Engineer: The target is a PIN domain-containing protein, with this sequence: MILLDTHVALWLLHDPGRIGPSARRALESAATVYFSPISLVETSVKRMIGRIDVPDDLDRIFVEQGLVALPLTPEHAVGVERFTSLARHDPFDRVLLAQAAVERCQLATADRRLLDLDLDWVIDARS

The starting antibody Fv is: VH: EVQLQESGTELVKPGASVKISCKASGYIDDDDDMHWVKQRPEQGLEWIGYIDIEHGDKKYNEKFKVKATLTADQSSSTAYMQLNSLTSEDSAVYFCKRSETEGGMSAYWGQGTTLTVSS VL: DIELTQSPSSLSASLGGKVTITCKASQDVFRLLGWYQHKPGKGPRLLIHYSSYLLPGIPSRFRGSGSGRDYSFSISNLEGGDIATYYCLQVRYGPTFGGGTKLEIK

How does it sit?

Analyst: All structures and outcomes here are computed, not measured. Numbering runs sequentially along each chain. Heavy-chain CDR-H3 lies against target His14 and the Arg51 to Pro55 loop, while heavy-chain Asp33 and Asp52 pair with target arginines. Light-chain Tyr50 rests on the target helix carrying Ile61, Glu64 and Gln65.

Engineer: What happens with heavy-chain Gly104 to Ile and light-chain Val91 to Ile?

Analyst: Predicted affinity is far lower, so the start remains the running best. Originally, the glycine backbone hydrogen-bonds to target His14, and the valine touches target His14 and Pro16. The variant cannot be placed reliably, so contacts cannot explain the drop.

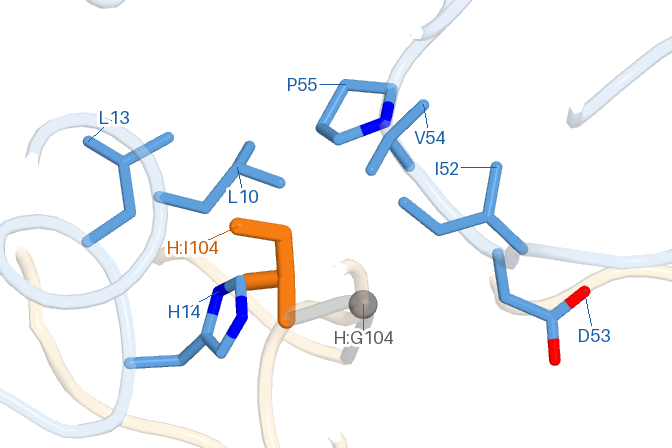
Heavy-chain Gly104 to Ile, overlaid on the earlier pose, with the old residue gray, the new orange, and target residues including His14 and Asp53 blue. Throughout, dashed lines are the polar contacts of just the one model drawn; the discussion ignores those that don't recur across predictions.

Engineer: And heavy-chain Ser106 to Arg with light-chain Val91 to Ile?

Analyst: Predicted affinity increases, and both mutations carry forward. The serine's hydrogen bond to target Asp53 becomes a salt bridge, while the isoleucine keeps the valine's partners. Charge pairing plausibly helps, though neither mutation is tested alone.

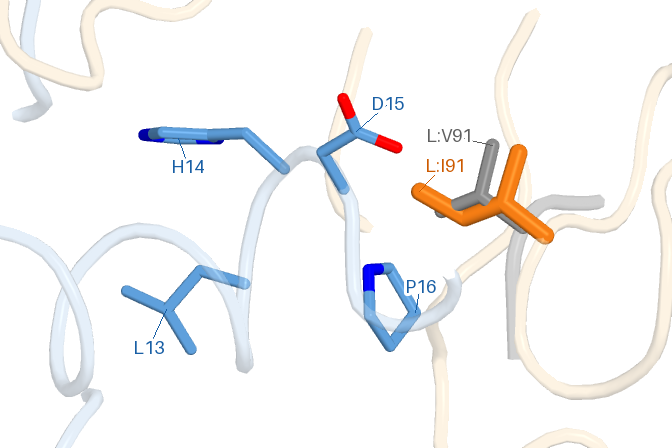
Light-chain Val91 to Ile beside target His14 and Pro16.

Engineer: What about heavy-chain Thr101 to Val and Gly104 to Ile?

Analyst: This variant is predicted to bind worse than the running best. Both old residues only graze the target. The valine now meets target His7 and Trp11, and the isoleucine target Leu13, His14 and Val54. However, heavy-chain Glu100 loses packing against target Ile52 and a hydrogen bond to target Asp53. The contacts alone do not settle why the balance is unfavorable.

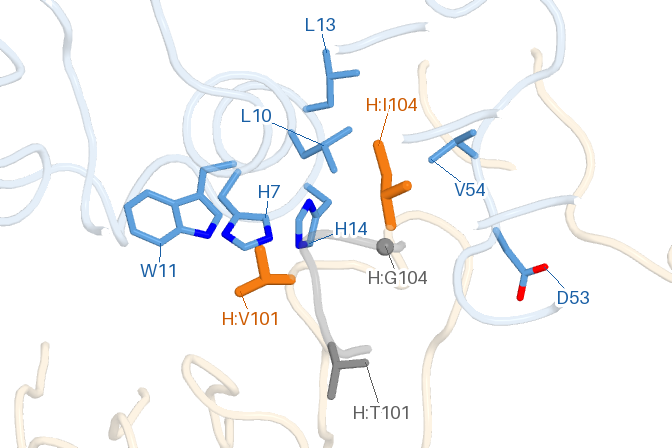
Heavy-chain Thr101 to Val and Gly104 to Ile with target His7, Trp11 and His14.

Engineer: What comes of heavy-chain Asp52 to Gly and His55 to Asn, with light-chain Arg31 to Ala and Tyr53 to Val?

Analyst: Predicted affinity decreases sharply, and none is kept. The aspartate's salt bridge to target Arg126 disappears, as do the arginine's to target Glu64 and the tyrosine's packing against target Pro55. The asparagine, like the histidine, makes little contact. The shorter side chains probably cannot reach their former partners.

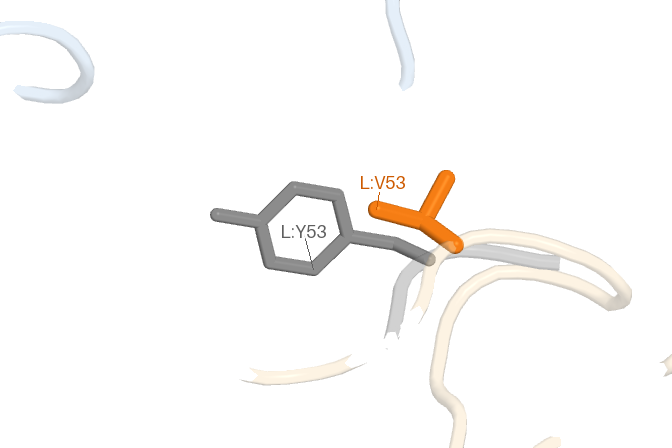
Light-chain Tyr53 to Val, with the old binder overlaid on the new pose and no target residue near enough to draw.

Engineer: How do heavy-chain Asp52 to Glu and Gly104 to Ile fare with light-chain Arg31 to Lys and Pro95 to Phe?

Analyst: Predicted affinity is higher, making this the running best. Heavy-chain Ile104 again fills space against target Leu13, His14 and Val54, with a backbone hydrogen bond to target Asp53. The phenylalanine reaches target Asp15, where proline had no stable contact. The glutamate and lysine preserve salt bridges to target Arg126 and Glu64, respectively. Since the same isoleucine appears in earlier setbacks, its value seems to depend on the accompanying mutations.

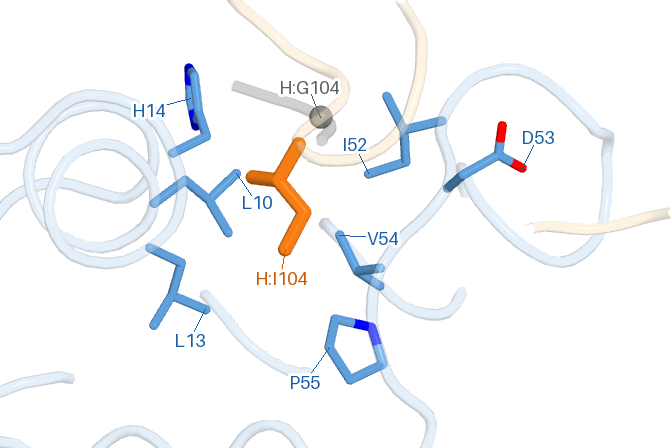
Heavy-chain Gly104 to Ile among target Leu13, His14, Asp53 and Val54.

Engineer: What about heavy-chain Tyr50 to Asn and Ile104 to Thr, with light-chain Ile91 to Ala?

Analyst: The variant is predicted to bind worse, so the running best stands. Threonine makes a backbone hydrogen bond to target His14 but gives up the isoleucine's packing. Alanine only brushes that histidine, and heavy-chain position 50 makes little contact either way. Heavy-chain Glu52 also loses its salt bridge. Reduced nonpolar bulk around target His14 is a likely contributor.

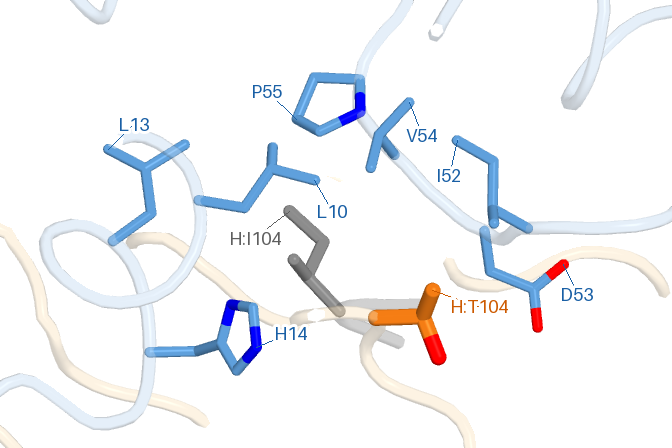
Heavy-chain Ile104 to Thr near target Leu13, His14 and Val54.

Engineer: And heavy-chain Ile104 to Val, with light-chain Leu32 to Met and Tyr53 to Phe?

Analyst: Predicted affinity is much lower, and all three are dropped. Valine retains only target His14 among the isoleucine's partners. Phenylalanine still meets target Pro55 but lacks the hydroxyl that hydrogen-bonded to target Asp57 and Arg60. Methionine adds target Leu12 to the existing Leu13 contact, which apparently does not compensate.

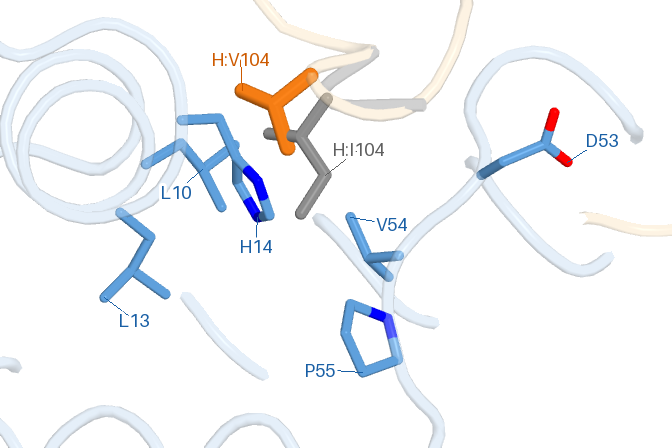
Heavy-chain Ile104 to Val with target Leu13, His14 and Val54.

Engineer: What follows from heavy-chain Tyr50 to Glu and Thr101 to Val, with light-chain Leu55 to Val?

Analyst: This variant is predicted to bind better and becomes the running best. Heavy-chain Val101 rests against target His7, whereas threonine only skimmed target His14. Heavy-chain Asp31 and Asp33 also gain contacts with target Arg18. The new glutamate sits near the like charge of target Asp15, hardly an obvious benefit, and light-chain position 55 has no lasting contact before or after. The added packing may help, but no mutation can be credited alone.

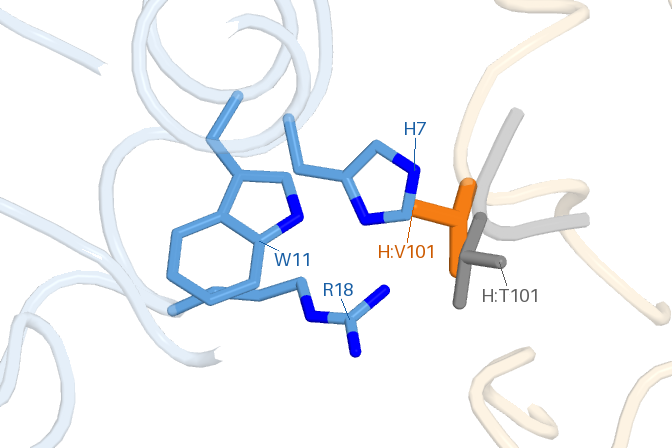
Heavy-chain Thr101 to Val beside target His7, Trp11 and Arg18.

Engineer: How about heavy-chain Glu52 to Tyr and Val101 to Ile, with light-chain Tyr50 to Asp?

Analyst: Predicted affinity decreases greatly, leaving the running best unchanged. The glutamate touched target Arg126, the valine target His7, and the light-chain tyrosine target Ile61, Glu64 and Gln65. No dependable pose emerges, so repulsion between the new aspartate and target Glu64 is only a guess.

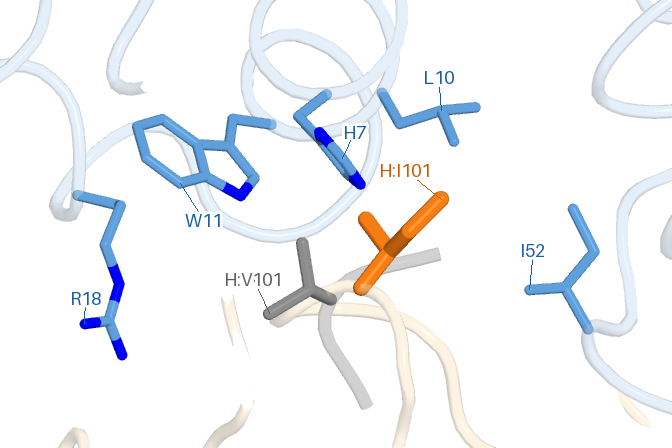
Heavy-chain Val101 to Ile with target His7, Leu10 and Trp11.

Engineer: What do heavy-chain Val101 to Gln and Met105 to Gln do alongside light-chain Tyr53 to Arg?

Analyst: The result is predicted to bind far worse and is not kept. Both glutamines retain their predecessors' packing partners, and the arginine forms a salt bridge with target Asp57 while losing the tyrosine's contact with target Pro55. Meanwhile, heavy-chain Arg106 loses its hold on target Gly50, Arg51 and Ile52. That loss, and the cost of burying polar groups, may outweigh the new contacts.

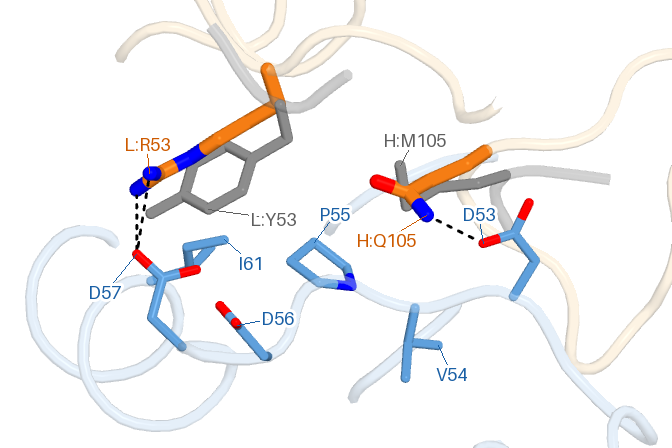
Heavy-chain Met105 to Gln and light-chain Tyr53 to Arg along target Asp53, Pro55, Asp57 and Ile61.

Engineer: And heavy-chain Asp31 to Glu and Glu102 to Ser, with light-chain Tyr50 to His and Phe95 to Ile?

Analyst: Predicted affinity is far lower than for the running best. Serine touches target Asp53 but forfeits a salt bridge to target Lys46 and broad packing nearby. Histidine bonds to the target Leu13 backbone in place of the tyrosine's bonds to target Glu64 and Gln65. The isoleucine loses target Asp15, and heavy-chain position 31 switches from target Arg18 to His7. The missing polar anchors probably matter.

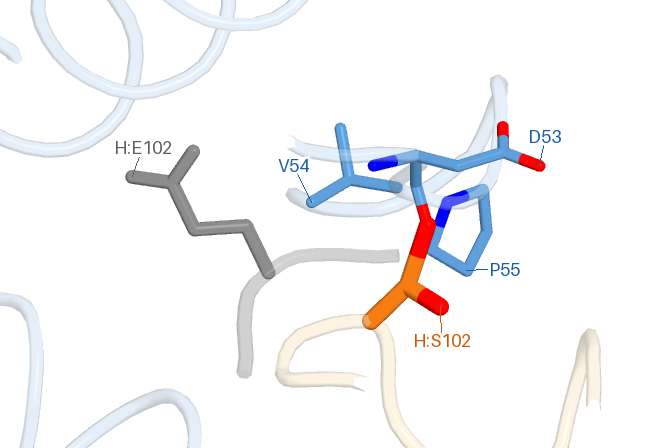
Heavy-chain Glu102 to Ser, with the old binder overlaid on the new pose, near target Asp53, Val54 and Pro55.

Engineer: What about heavy-chain Asp31 to Asn, Asp33 to Gly and Glu100 to Asp, with light-chain Tyr50 to Ile?

Analyst: Predicted affinity decreases, so these are discarded. Glycine removes a salt bridge to target Arg18. Isoleucine lies against target Leu13 and Ile61 but cannot supply the tyrosine's hydrogen bonds. The other two positions keep their backbone bonds, and the asparagine adds contact with target Trp11. The lost side-chain bonds offer a plausible explanation.

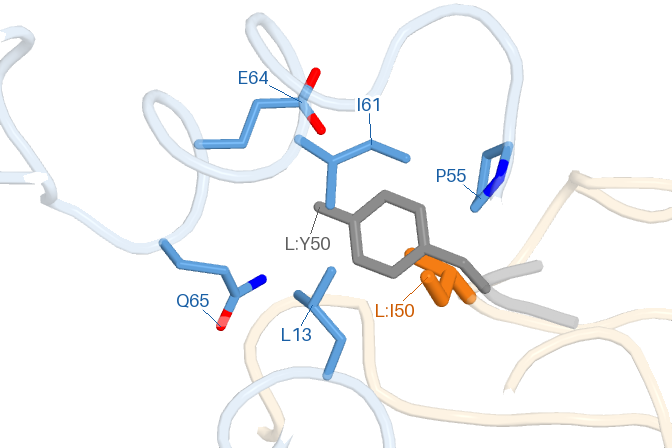
Light-chain Tyr50 to Ile beside target Leu13, Ile61, Glu64 and Gln65.

Engineer: How does heavy-chain Asp31 to Glu fare with light-chain Leu32 to Glu?

Analyst: The pair is predicted to bind much worse, and the running best holds. The aspartate's backbone bonded to target Arg18, and the leucine lay against target Leu13. A charge beside that nonpolar residue could be costly, but the variant's placement is too uncertain to tell.

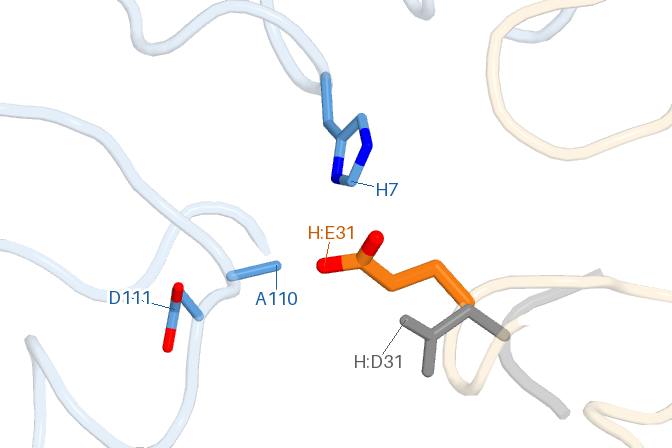
Heavy-chain Asp31 to Glu with target His7, Ala110 and Asp111.

Engineer: What happens with heavy-chain Glu52 to Ile and Arg106 to Tyr, plus light-chain Tyr50 to Phe and Tyr53 to Gly?

Analyst: Predicted affinity decreases steeply, and nothing carries forward. The mutations remove the charge that paired with target Asp53, the hydroxyls of tyrosines bonded to target Asp57, Glu64 and Gln65, and the glutamate against target Arg126. Without a trustworthy pose, their effects remain unresolved.

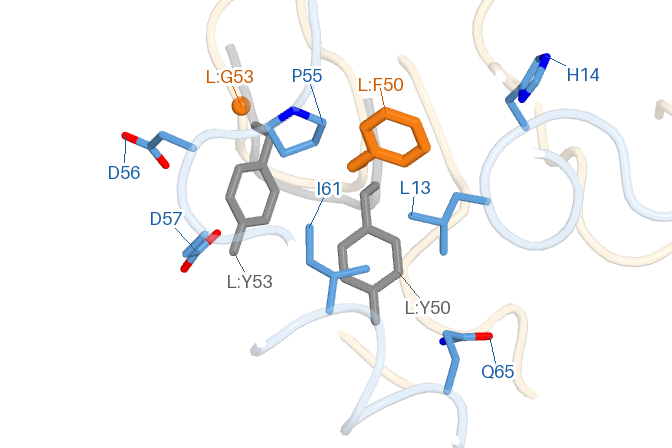
Light-chain Tyr50 to Phe and Tyr53 to Gly, overlaid on the earlier pose, with target Pro55, Asp57, Ile61 and Gln65.

Engineer: And heavy-chain His55 to Gln and Gly103 to Ala, with light-chain Tyr50 to Glu and Phe95 to His?

Analyst: Predicted affinity is much lower, so the running best stays. The old heavy-chain residues make only glancing contact, while the phenylalanine meets target Asp15 and the tyrosine grips the target helix at Glu64. An acid there might be repelled, though the new contacts cannot be assigned reliably.

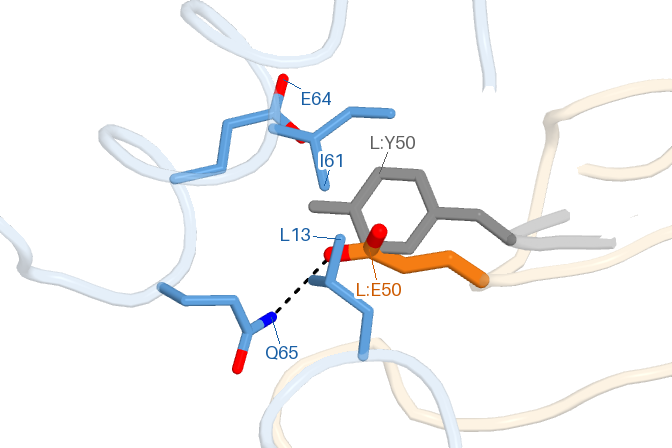
Light-chain Tyr50 to Glu with target Ile61, Glu64 and Gln65.

Engineer: What about heavy-chain Asp31 to Glu and Gly103 to Glu, with light-chain Arg92 to Asp?

Analyst: This variant is predicted to bind far worse and is set aside. Heavy-chain Glu31 adds contact with target His7, and the light-chain mutation removes a like charge near target Arg24, both seemingly useful. But heavy-chain Glu103 brings an acid near target Asp53, and heavy-chain Arg106 loses its bonds to the target Gly50 and Arg51 backbone. Disturbance along that loop may explain the drop.

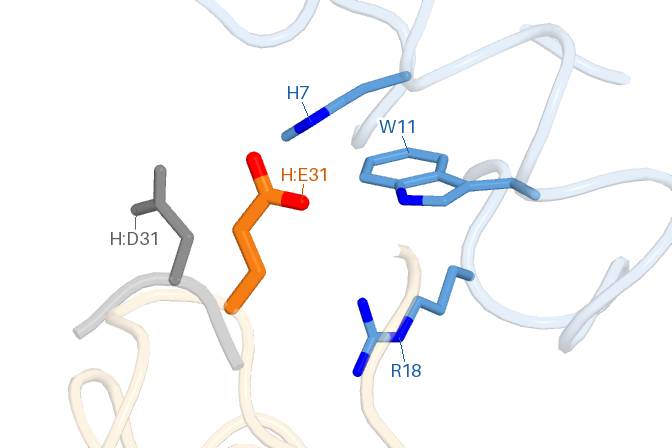
Heavy-chain Asp31 to Glu beside target His7, Trp11 and Arg18.

Engineer: Which design is best overall?

Analyst: It combines heavy-chain Glu50, Glu52, Val101, Ile104 and Arg106 with light-chain Lys31, Val55, Ile91 and Phe95. Its predicted affinity is far higher than the start's, and its interface is modelled with confidence. Its sequence is: VH: EVQLQESGTELVKPGASVKISCKASGYIDDDDDMHWVKQRPEQGLEWIGEIEIEHGDKKYNEKFKVKATLTADQSSSTAYMQLNSLTSEDSAVYFCKRSEVEGIMRAYWGQGTTLTVSS VL: DIELTQSPSSLSASLGGKVTITCKASQDVFKLLGWYQHKPGKGPRLLIHYSSYLVPGIPSRFRGSGSGRDYSFSISNLEGGDIATYYCLQIRYGFTFGGGTKLEIK

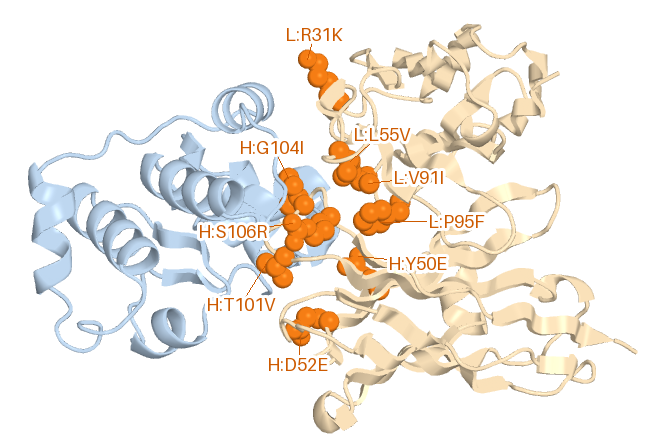
The whole final complex, with the target pale blue, the binder pale orange, and side chains that differ from the start as orange spheres.

Engineer: What does this target want from a binder?

Analyst: The predictions favor nonpolar side chains in heavy-chain CDR-H3: Val101 against target His7, Ile104 against target Leu13 and His14, and Met105 along target Asp53 to Pro55. The first two succeed only in some combinations. Complementary charges surround them, with heavy-chain Arg106, Glu102 and Asp33 pairing with target Asp53, Lys46 and Arg18, respectively, and an acidic heavy-chain CDR-H2 facing target Arg126.

They also favor light-chain Tyr50 and Tyr53, which combine ring packing with hydrogen bonds, a positive light-chain residue 31 for target Glu64, and nonpolar light-chain residues 32, 91 and 95. They argue against replacing either tyrosine, shrinking heavy-chain Ile104, or putting acids at heavy-chain 103 or light-chain 32 and 50. Because every variant combines mutations, each of these preferences remains an inference.